# Tuning an antibody Fv against a bacterial PTS EIIA domain

The target was the PTS EIIA type-1 domain of the N-acetylglucosamine-specific EIICBA component from Klebsiella pneumoniae. The site spanned a largely hydrophobic face of strands, bordered by helices and loops bearing both acidic and basic residues.

Target sequence: DEAFASKAVGDGIAVKPTDNIVVAPAAGTVVKIFNTNHAFCLETNNGAEIVVHMGIDTVALEGKGFKRLVEEGTDVKAGEPILEMDLDFLNANARSMISPVVCSN

Starting Fv: VH: QVQLQQSGPRLVRPSQTLSLTCAISGDSITSNDVYWSWIRQSPSRGLEWLGRTKVGFYRYDDYAVSVKSRITVNPDTSRNQFTLQLNSVTPEDTALYYCARMYNDERRLSSYFDYWGQGTLVTVSS VL: QSALTQPASVSGSPGQSITISCTGTSSDSLRFYHVSWYQQHPDKAPKVLLYEASKRPSGVSSRFSGSKSGNTASLTISGLQAEDQADYHCSSTLVNEPPVFGGGTKLTVL

Folding the sequences together gives this model.
Amino acid sequence: DEAFASKAVGDGIAVKPTDNIVVAPAAGTVVKIFNTNHAFCLETNNGAEIVVHMGIDTVALEGKGFKRLVEEGTDVKAGEPILEMDLDFLNANARSMISPVVCSN
Amino acid sequence: QVQLQQSGPRLVRPSQTLSLTCAISGDSITSNDVYWSWIRQSPSRGLEWLGRTKVGFYRYDDYAVSVKSRITVNPDTSRNQFTLQLNSVTPEDTALYYCARMYNDERRLSSYFDYWGQGTLVTVSS
Amino acid sequence: QSALTQPASVSGSPGQSITISCTGTSSDSLRFYHVSWYQQHPDKAPKVLLYEASKRPSGVSSRFSGSKSGNTASLTISGLQAEDQADYHCSSTLVNEPPVFGGGTKLTVL
């Protein structure tokens, strides 16, 4: 669902979203959703610890333009919607929408 | 080299406001990818993060739940310094107070405290 | 109560290796989080020793090493020296999330 301009960032990639819906990159459990809904942590069924962080400095928007679609602790399939974004708002107001996706283990 | 120099009173009466200042040299308070933070240390609680401010594209402040109702961290860009204000103090607020720079690089998802001030022992007593 | 548990004290003799643990109080306290370690000599401010569990800033001796596995991080000091006698603090961080400190460990060099 997301069109990407991929770039390696540490142990992950950086993507630029073109769709309002952020989906699970793999099946697993959504362990944490940041209070401002701009990032989440997924433990995959095979034990990978993935952090998906939408945009740069987006925490400063204090949740504007982000909405969680699931709750912490939810088991999800790959492609299942996790966050909803208002990309028109975010592209106009965020410092950058380049979004790191990093495996932390 | 980044240096953080603290100042402020060492004795504060209960119910008053604790105010401390941290002056920054070797860096700008407006630097990207850093937070300017306050941490305190006591024998009973060890190191305890209190709050921080980031002066960036948008200002963002973040406070520990335990003090959220009483704390403000304010940047002063003209003097390149930031302050802690902690209202309505009690003897439980007696501690050694530190300011610290917190590296916070979202592109690498890396965060840690890389520079600390010298510490200010604040006693809250009547 | 701290969300990160460290032993209150450890000791060792010059030349030995010692390890200080830092364990999340719940089974997922350190999942996804980076751990950093700080050395604090008496009457001095803390100084960063390690970040991202195992990386050393410039100027920090290679005698200090670290690891993280599951919900536990470890700081290892090899070739123990008298000047290593200090308090050691772990901290867990994730960008933009509130940082948390462990209770601290006093290292005595015998």
């Amino acid at each position: 669902d997301e069109a990407f301009a991929s770039k390696a960032v540490g142990d992950g990639i950086a993507v630029k979203p073109t769709d309002n819906i952020v989906v699970a990159p793999a099946a697993g459990t959504v362990v944490k959703i940041f209070n401002t809904n701009h990032a989440f942590c997924l433990e995959t069924n095979n034990g990978a610890e993935i952090v998906v962080h939408m945009g740069i400095d987006t925490v400063a928007l204090e949740g504007k333009g982000f909405k969680r679609l699931v709750e912490e602790g939810t088991d999800v399939k790959a492609g299942e919607p996790i966050l909803e974004m208002d990309l028109d708002f975010l592209n106009a107001n965020a410092r950058s929408m380049i979004s790191p996706v990093v495996c932390s283990n | 080299q980044v240096q953080l120099q603290q100042s402020g009173p060492r004795l504060v009466r209960p119910s008053q406001t604790l105010s401390l200042t941290c002056a920054i040299s070797g860096d700008s308070i407006t630097s990207n990818d850093v937070y300017w933070s306050w941490i305190r240390q006591s024998p009973s609680r060890g190191l305890e993060w209190l709050g921080r401010t980031k002066v960036g594209f948008y200002r963002y402040d973040d406070y520990a739940v335990s003090v959220k109702s009483r704390i403000t961290v304010n940047p002063d860009t003209s003097r390149n310094q930031f302050t802690l204000q902690l209202n309505s103090v009690t003897p439980e607020d007696t501690a050694l107070y530190y300011c610290a720079r917190m590296y916070n690089d979202e592109r690498r998802l890396s965060s840690y405290f890389d520079y600390w001030g010298q510490g200010t022992l604040v006693t809250v007593s009547s | 109560q701290s969300a990160l548990t460290q032993p209150a004290s450890v000791s060792g003799s010059p030349g030995q290796s010692i390890t200080i643990s830092c364990t999340g109080t719940s089974s997922d306290s350190l999942r996804f989080y980076h751990v950093s370690w700080y050395q604090q000599h008496p009457d001095k401010a803390p100084k960063v020793l390690l970040y991202e569990a195992s990386k050393r800033p410039s100027g920090v001796s290679s005698r200090f090493s670290g690891s993280k596995s599951g919900n536990t991080a470890s700081l290892t000091i090899s070739g123990l020296q008298a000047e290593d006698q200090a308090d050691y603090h772990c901290s867990s961080t994730l960008v933009n999330e509130p940082p948390v400190f462990g209770g601290g460990t006093k290292l005595t060099v015998l």

All structures and changes in binding described here were predicted, not measured. Numbering is sequential along each chain and follows no antibody scheme. Binder residues are labelled heavy or light, and all others belong to the target. Each variant was built on the running best and compared with it.

## Heavy F57Y and light Y33H

Heavy Phe57, in CDR-H2, rested against target Arg95, while light Tyr33, in CDR-L1, grazed Lys32. Substituting tyrosine and histidine, respectively, gave a predicted gain, and this variant became the running best.

Heavy Tyr57 stayed against Arg95, light His33 brushed Ser104, and light Leu94 gained contact with Lys32. These modest changes did not clearly explain the gain, and neither substitution was tested alone.

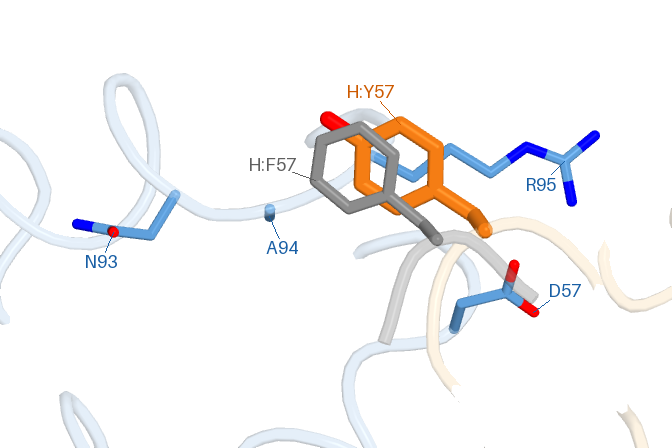
Heavy F57Y near target Ala94 and Arg95, with the old side chain gray, the new one orange and target residues blue. In every panel, a dashed line is a polar contact in that particular model; the text counts only contacts that most of the models share.

## Heavy N32E, heavy Y58N and light P98S

Heavy Asn32, in CDR-H1, touched Arg95. Heavy Tyr58 lay against the helical Ala60 and Leu61 and hydrogen-bonded to the Asn93 backbone, while light Pro98 had no lasting contact. Predicted affinity was essentially unchanged, so the substitutions were dropped.

Heavy Glu32 formed a salt bridge with Arg95. Heavy Asn58 kept the hydrogen bond but lost the hydrophobic contacts, so opposing effects may have cancelled.

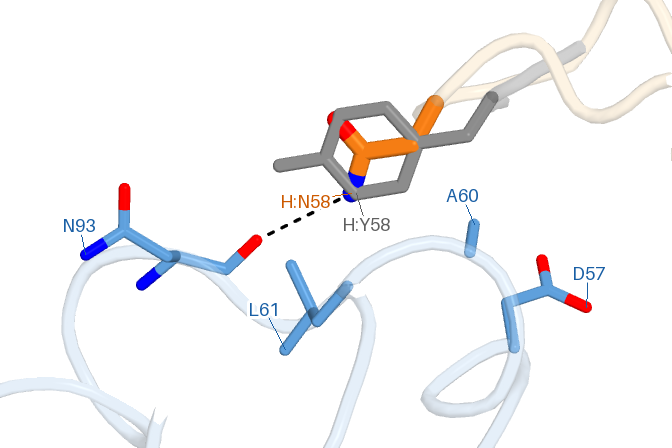
Heavy Y58N beside target Ala60, Leu61 and Asn93.

## Light F32G

Light Phe32, in CDR-L1, nestled among the strand residues Val31, Cys41, Leu42, Glu43, Glu49, Ile50 and Val51, and its backbone hydrogen-bonded to Glu49. Glycine here was expected to reduce affinity and was not kept.

Light Gly32 only skimmed Val31, Cys41 and Glu49. Removing the ring probably left this surface uncovered and may have loosened the loop.

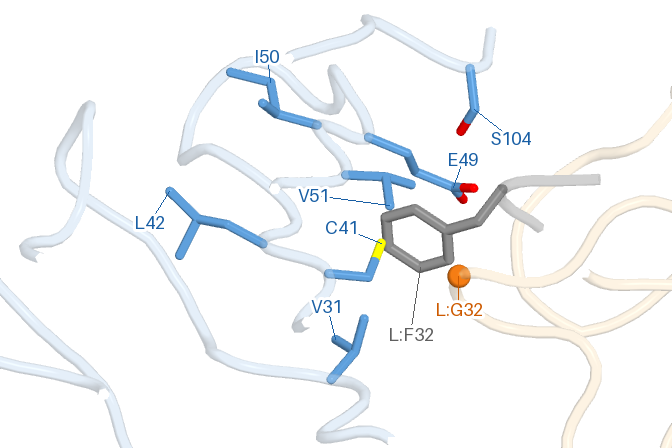
Light F32G among target Val31, Cys41, Glu49 and Val51.

## Heavy R108H

Heavy Arg108, in CDR-H3, leaned on Val9. Histidine made no appreciable difference to predicted affinity, and the running best stood.

Heavy His108 also met Val9, suggesting that this contact did not need arginine's length or charge.

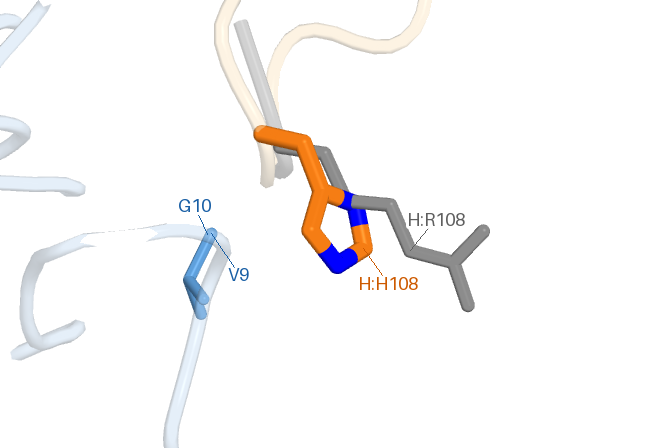
Heavy R108H next to target Val9 and Gly10.

## Heavy R107Y, heavy R108H and light D28N

Heavy Arg107 touched Ile56 but sat near the similarly charged Arg95. Heavy Arg108 met Val9, and light Asp28 had no persistent partner on the target. Together the substitutions produced a slight predicted gain, and all were carried forward.

Heavy Tyr107 retained Ile56 without the charge conflict, heavy His108 retained Val9, and light Asn28 remained unengaged. Relief of repulsion was a plausible reason, though no variant isolated it.

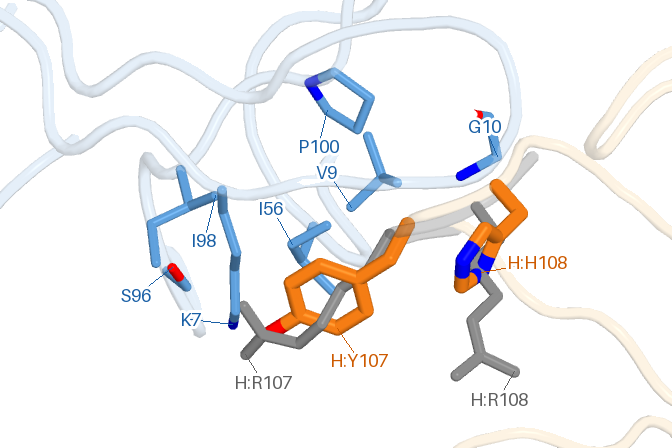
Heavy R107Y and R108H with target Val9, Ile56 and Ile98.

## Light V95A

Light Val95, in CDR-L3, made only glancing contact with Phe34 and His53. With alanine, predicted affinity stayed level, so valine was retained.

Light Ala95 settled against Phe34, while heavy-chain contacts were both gained and lost. The smaller side chain apparently offered no net advantage.

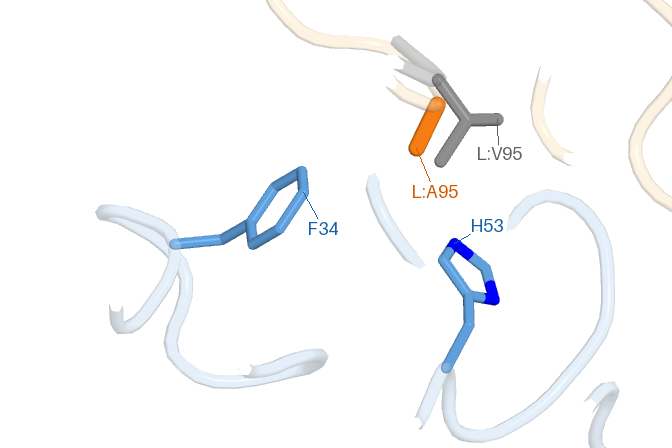
Light V95A beside target Phe34 and His53.

## Heavy H108F

Heavy His108, which lay against Val9, was replaced by phenylalanine. The prediction was neutral, and histidine stayed.

Heavy Phe108 reached Gly10 as well as Val9. Since arginine, histidine and phenylalanine fared alike, the position seemed tolerant of different large side chains.

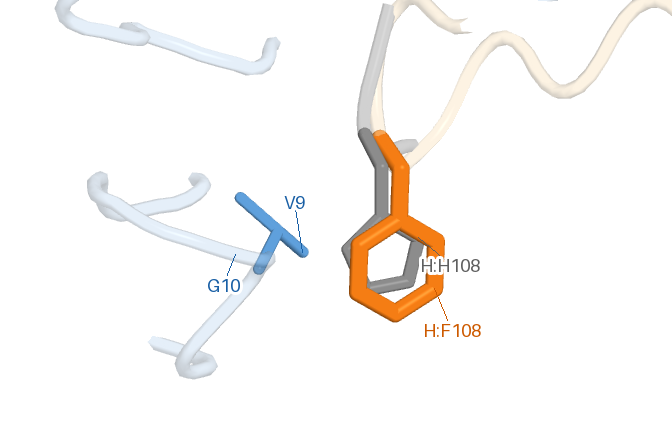
Heavy H108F alongside target Val9 and Gly10.

## Heavy Y57E, light L94W and light E97Y

Heavy Tyr57 contacted Arg95. In CDR-L3, light Leu94 touched Lys32, Phe34 and Cys41, while light Glu97 lay against Phe34 and formed a salt bridge with Lys32. The combination brought a predicted loss and was discarded.

Heavy Glu57 held no stable contact, light Trp94 met Phe34 and Val51, and light Tyr97 kept only Phe34. Losing the salt bridge and the ring against Arg95 could both have mattered, but their effects could not be separated.

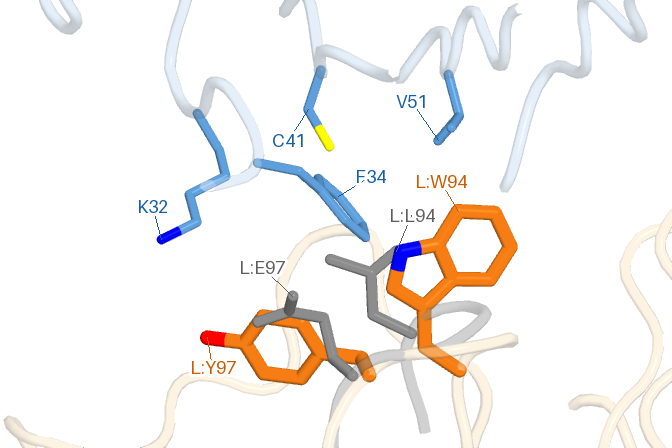
Light L94W and E97Y with target Lys32, Phe34, Cys41 and Val51.

## Light F32Y

This substitution added a hydroxyl to light Phe32, the ring seated among the target's strands. It was expected to reduce affinity, so phenylalanine remained.

Light Tyr32 gained a hydrogen bond to Glu43 but lost Leu42, Ile50 and Val51, and light Arg31 lost its salt bridge to Glu43. The polar tip probably kept the ring from seating as well, at a cost the new bond did not repay.

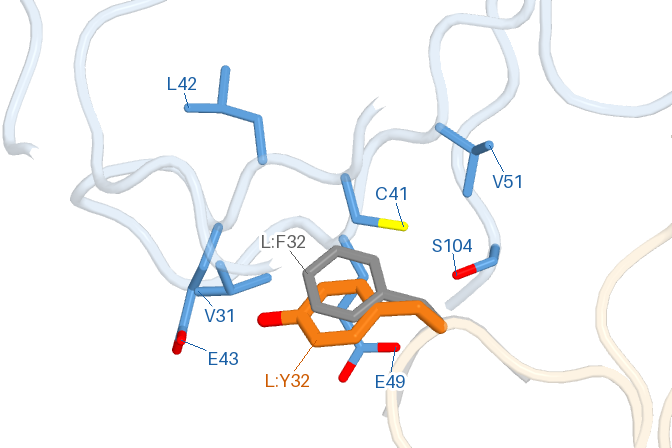
Light F32Y amid target Cys41, Leu42, Glu43 and Val51.

## Heavy N32E

Heavy Asn32 still touched Arg95, and this time glutamate was introduced alone. A slight predicted gain made it part of the running best.

Heavy Glu32 kept that contact and added a salt bridge to Arg95, although nearby Asp57 may have limited the benefit through repulsion. Its companion substitutions had possibly masked this small advantage earlier.

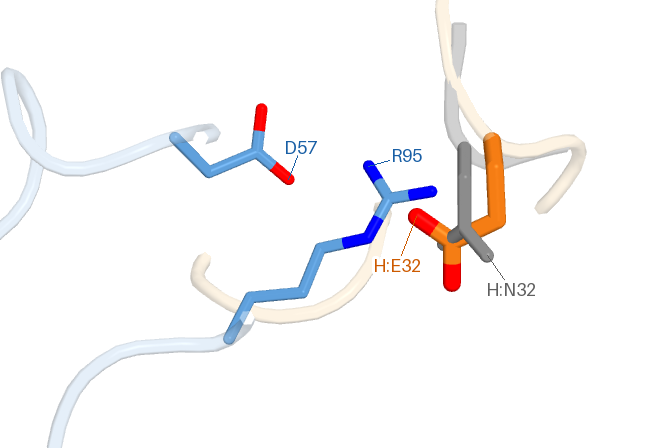
Heavy N32E near target Asp57 and Arg95.

## Heavy K54M and heavy H108R

Heavy Lys54, in CDR-H2, formed a salt bridge with Asp57, and heavy His108 rested on Val9. Changing both led to a predicted loss, and neither substitution was adopted.

The Fv shifted on the target, with heavy Met54 just reaching Val59 and heavy Arg108 brushing Gly10, Asp11 and Ser104. Because exchanging arginine and histidine had been neutral before, the missing lysine salt bridge was the likelier cause.

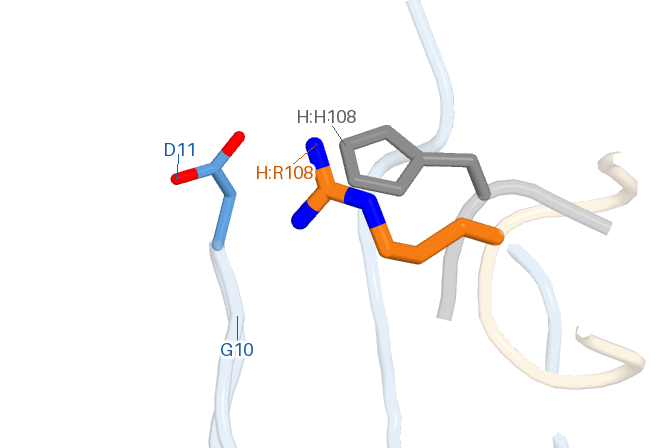
Heavy H108R near target Gly10 and Asp11, with the old binder overlaid on the new pose.

## Heavy D33W and heavy L109V

Heavy Asp33 paired with Arg95 while lying close to the acidic Asp57. Heavy Leu109 covered Val51, His53, Pro100 and Val102. Predicted affinity hardly moved, and the variant was set aside.

The pose shifted, and heavy Trp33 found Phe4, Lys7 and Ala8, whereas heavy Val109 kept only Val51. The tryptophan's new contacts may have offset those lost by shortening the leucine.

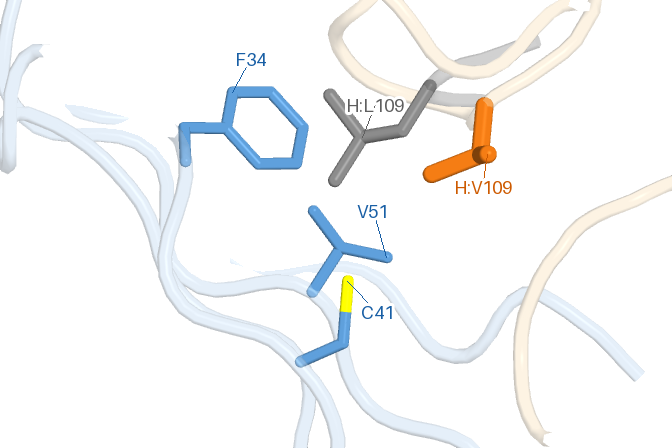
Heavy L109V with target Phe34, Cys41 and Val51, the old binder superposed on the new pose.

## Heavy Y107T and light F32N

Heavy Tyr107 lay against Ile56 and Ile98, and light Phe32 occupied its seat on the strands. Exchanging both rings for small polar side chains was expected to reduce affinity, leaving the running best unchanged.

Heavy Thr107 touched Val9 instead. Light Asn32 kept Cys41 and Glu49 and hydrogen-bonded to the backbones of Leu42 and Ile50. These bonds apparently could not make up for lost hydrophobic contact, though either substitution could have been responsible.

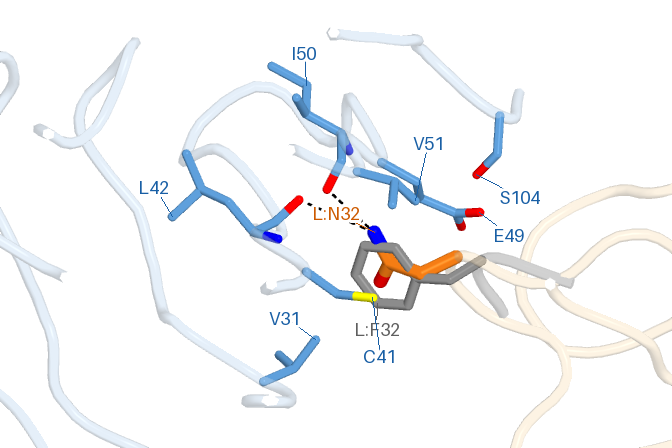
Light F32N among target Cys41, Leu42, Glu49 and Ile50.

## Heavy M102L, heavy S110R and light V95L

Heavy Met102 and heavy Ser110, both in CDR-H3, had no sustained target contact, and light Val95 only grazed Phe34 and His53. This variant was expected to enhance affinity and became the running best.

Light Leu95 fitted against Phe34, Val51 and His53, while neither new heavy residue engaged the target steadily. Leucine's longer reach offered a likely explanation, but indirect effects of the heavy substitutions could not be excluded.

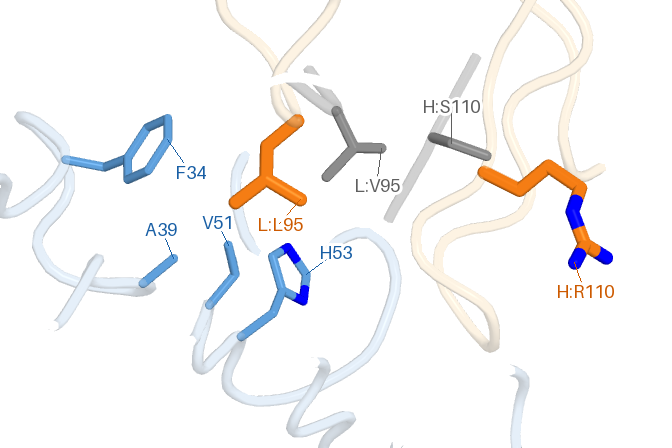
Light V95L and heavy S110R with target Phe34, Val51 and His53.

## What the predictions favored

The best design combined heavy N32E, F57Y, M102L, R107Y, R108H and S110R with light D28N, Y33H and V95L. It showed a large predicted gain over the start, with moderate confidence in the modelled interface.

Final Fv: VH: QVQLQQSGPRLVRPSQTLSLTCAISGDSITSEDVYWSWIRQSPSRGLEWLGRTKVGYYRYDDYAVSVKSRITVNPDTSRNQFTLQLNSVTPEDTALYYCARLYNDEYHLRSYFDYWGQGTLVTVSS VL: QSALTQPASVSGSPGQSITISCTGTSSNSLRFHHVSWYQQHPDKAPKVLLYEASKRPSGVSSRFSGSKSGNTASLTISGLQAEDQADYHCSSTLLNEPPVFGGGTKLTVL

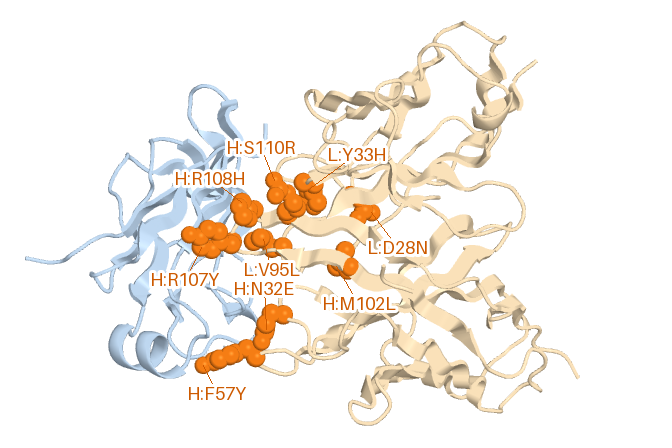
The final complex, with the target pale blue, the binder pale orange and substituted side chains as orange spheres.

The predictions favored hydrophobic cover for the target's strands and neighbouring Phe34. Light Phe32 was the clearest requirement, since every variant replacing it fared worse. Leucines at light 94, light 95 and heavy 109 covered the surface around Val51, although their individual contributions were not isolated. Tyrosines at heavy 57, 58, 60 and 107 lay against the adjoining loops and helices, while heavy 108 accepted several large side chains.

Around this core, the favored design matched the target's charges: heavy Glu32 and heavy Asp33 with Arg95, heavy Lys54 with Asp57, light Glu97 with Lys32, light Arg31 with Glu43, and the framework residue light Lys68 with Glu49. The predictions argued against shrinking light Phe32 or making it polar, even for extra hydrogen bonds. More tentatively, they discouraged removing the aromatic rings at heavy 57 and 107 or breaking the salt bridges to target Asp57 and Lys32.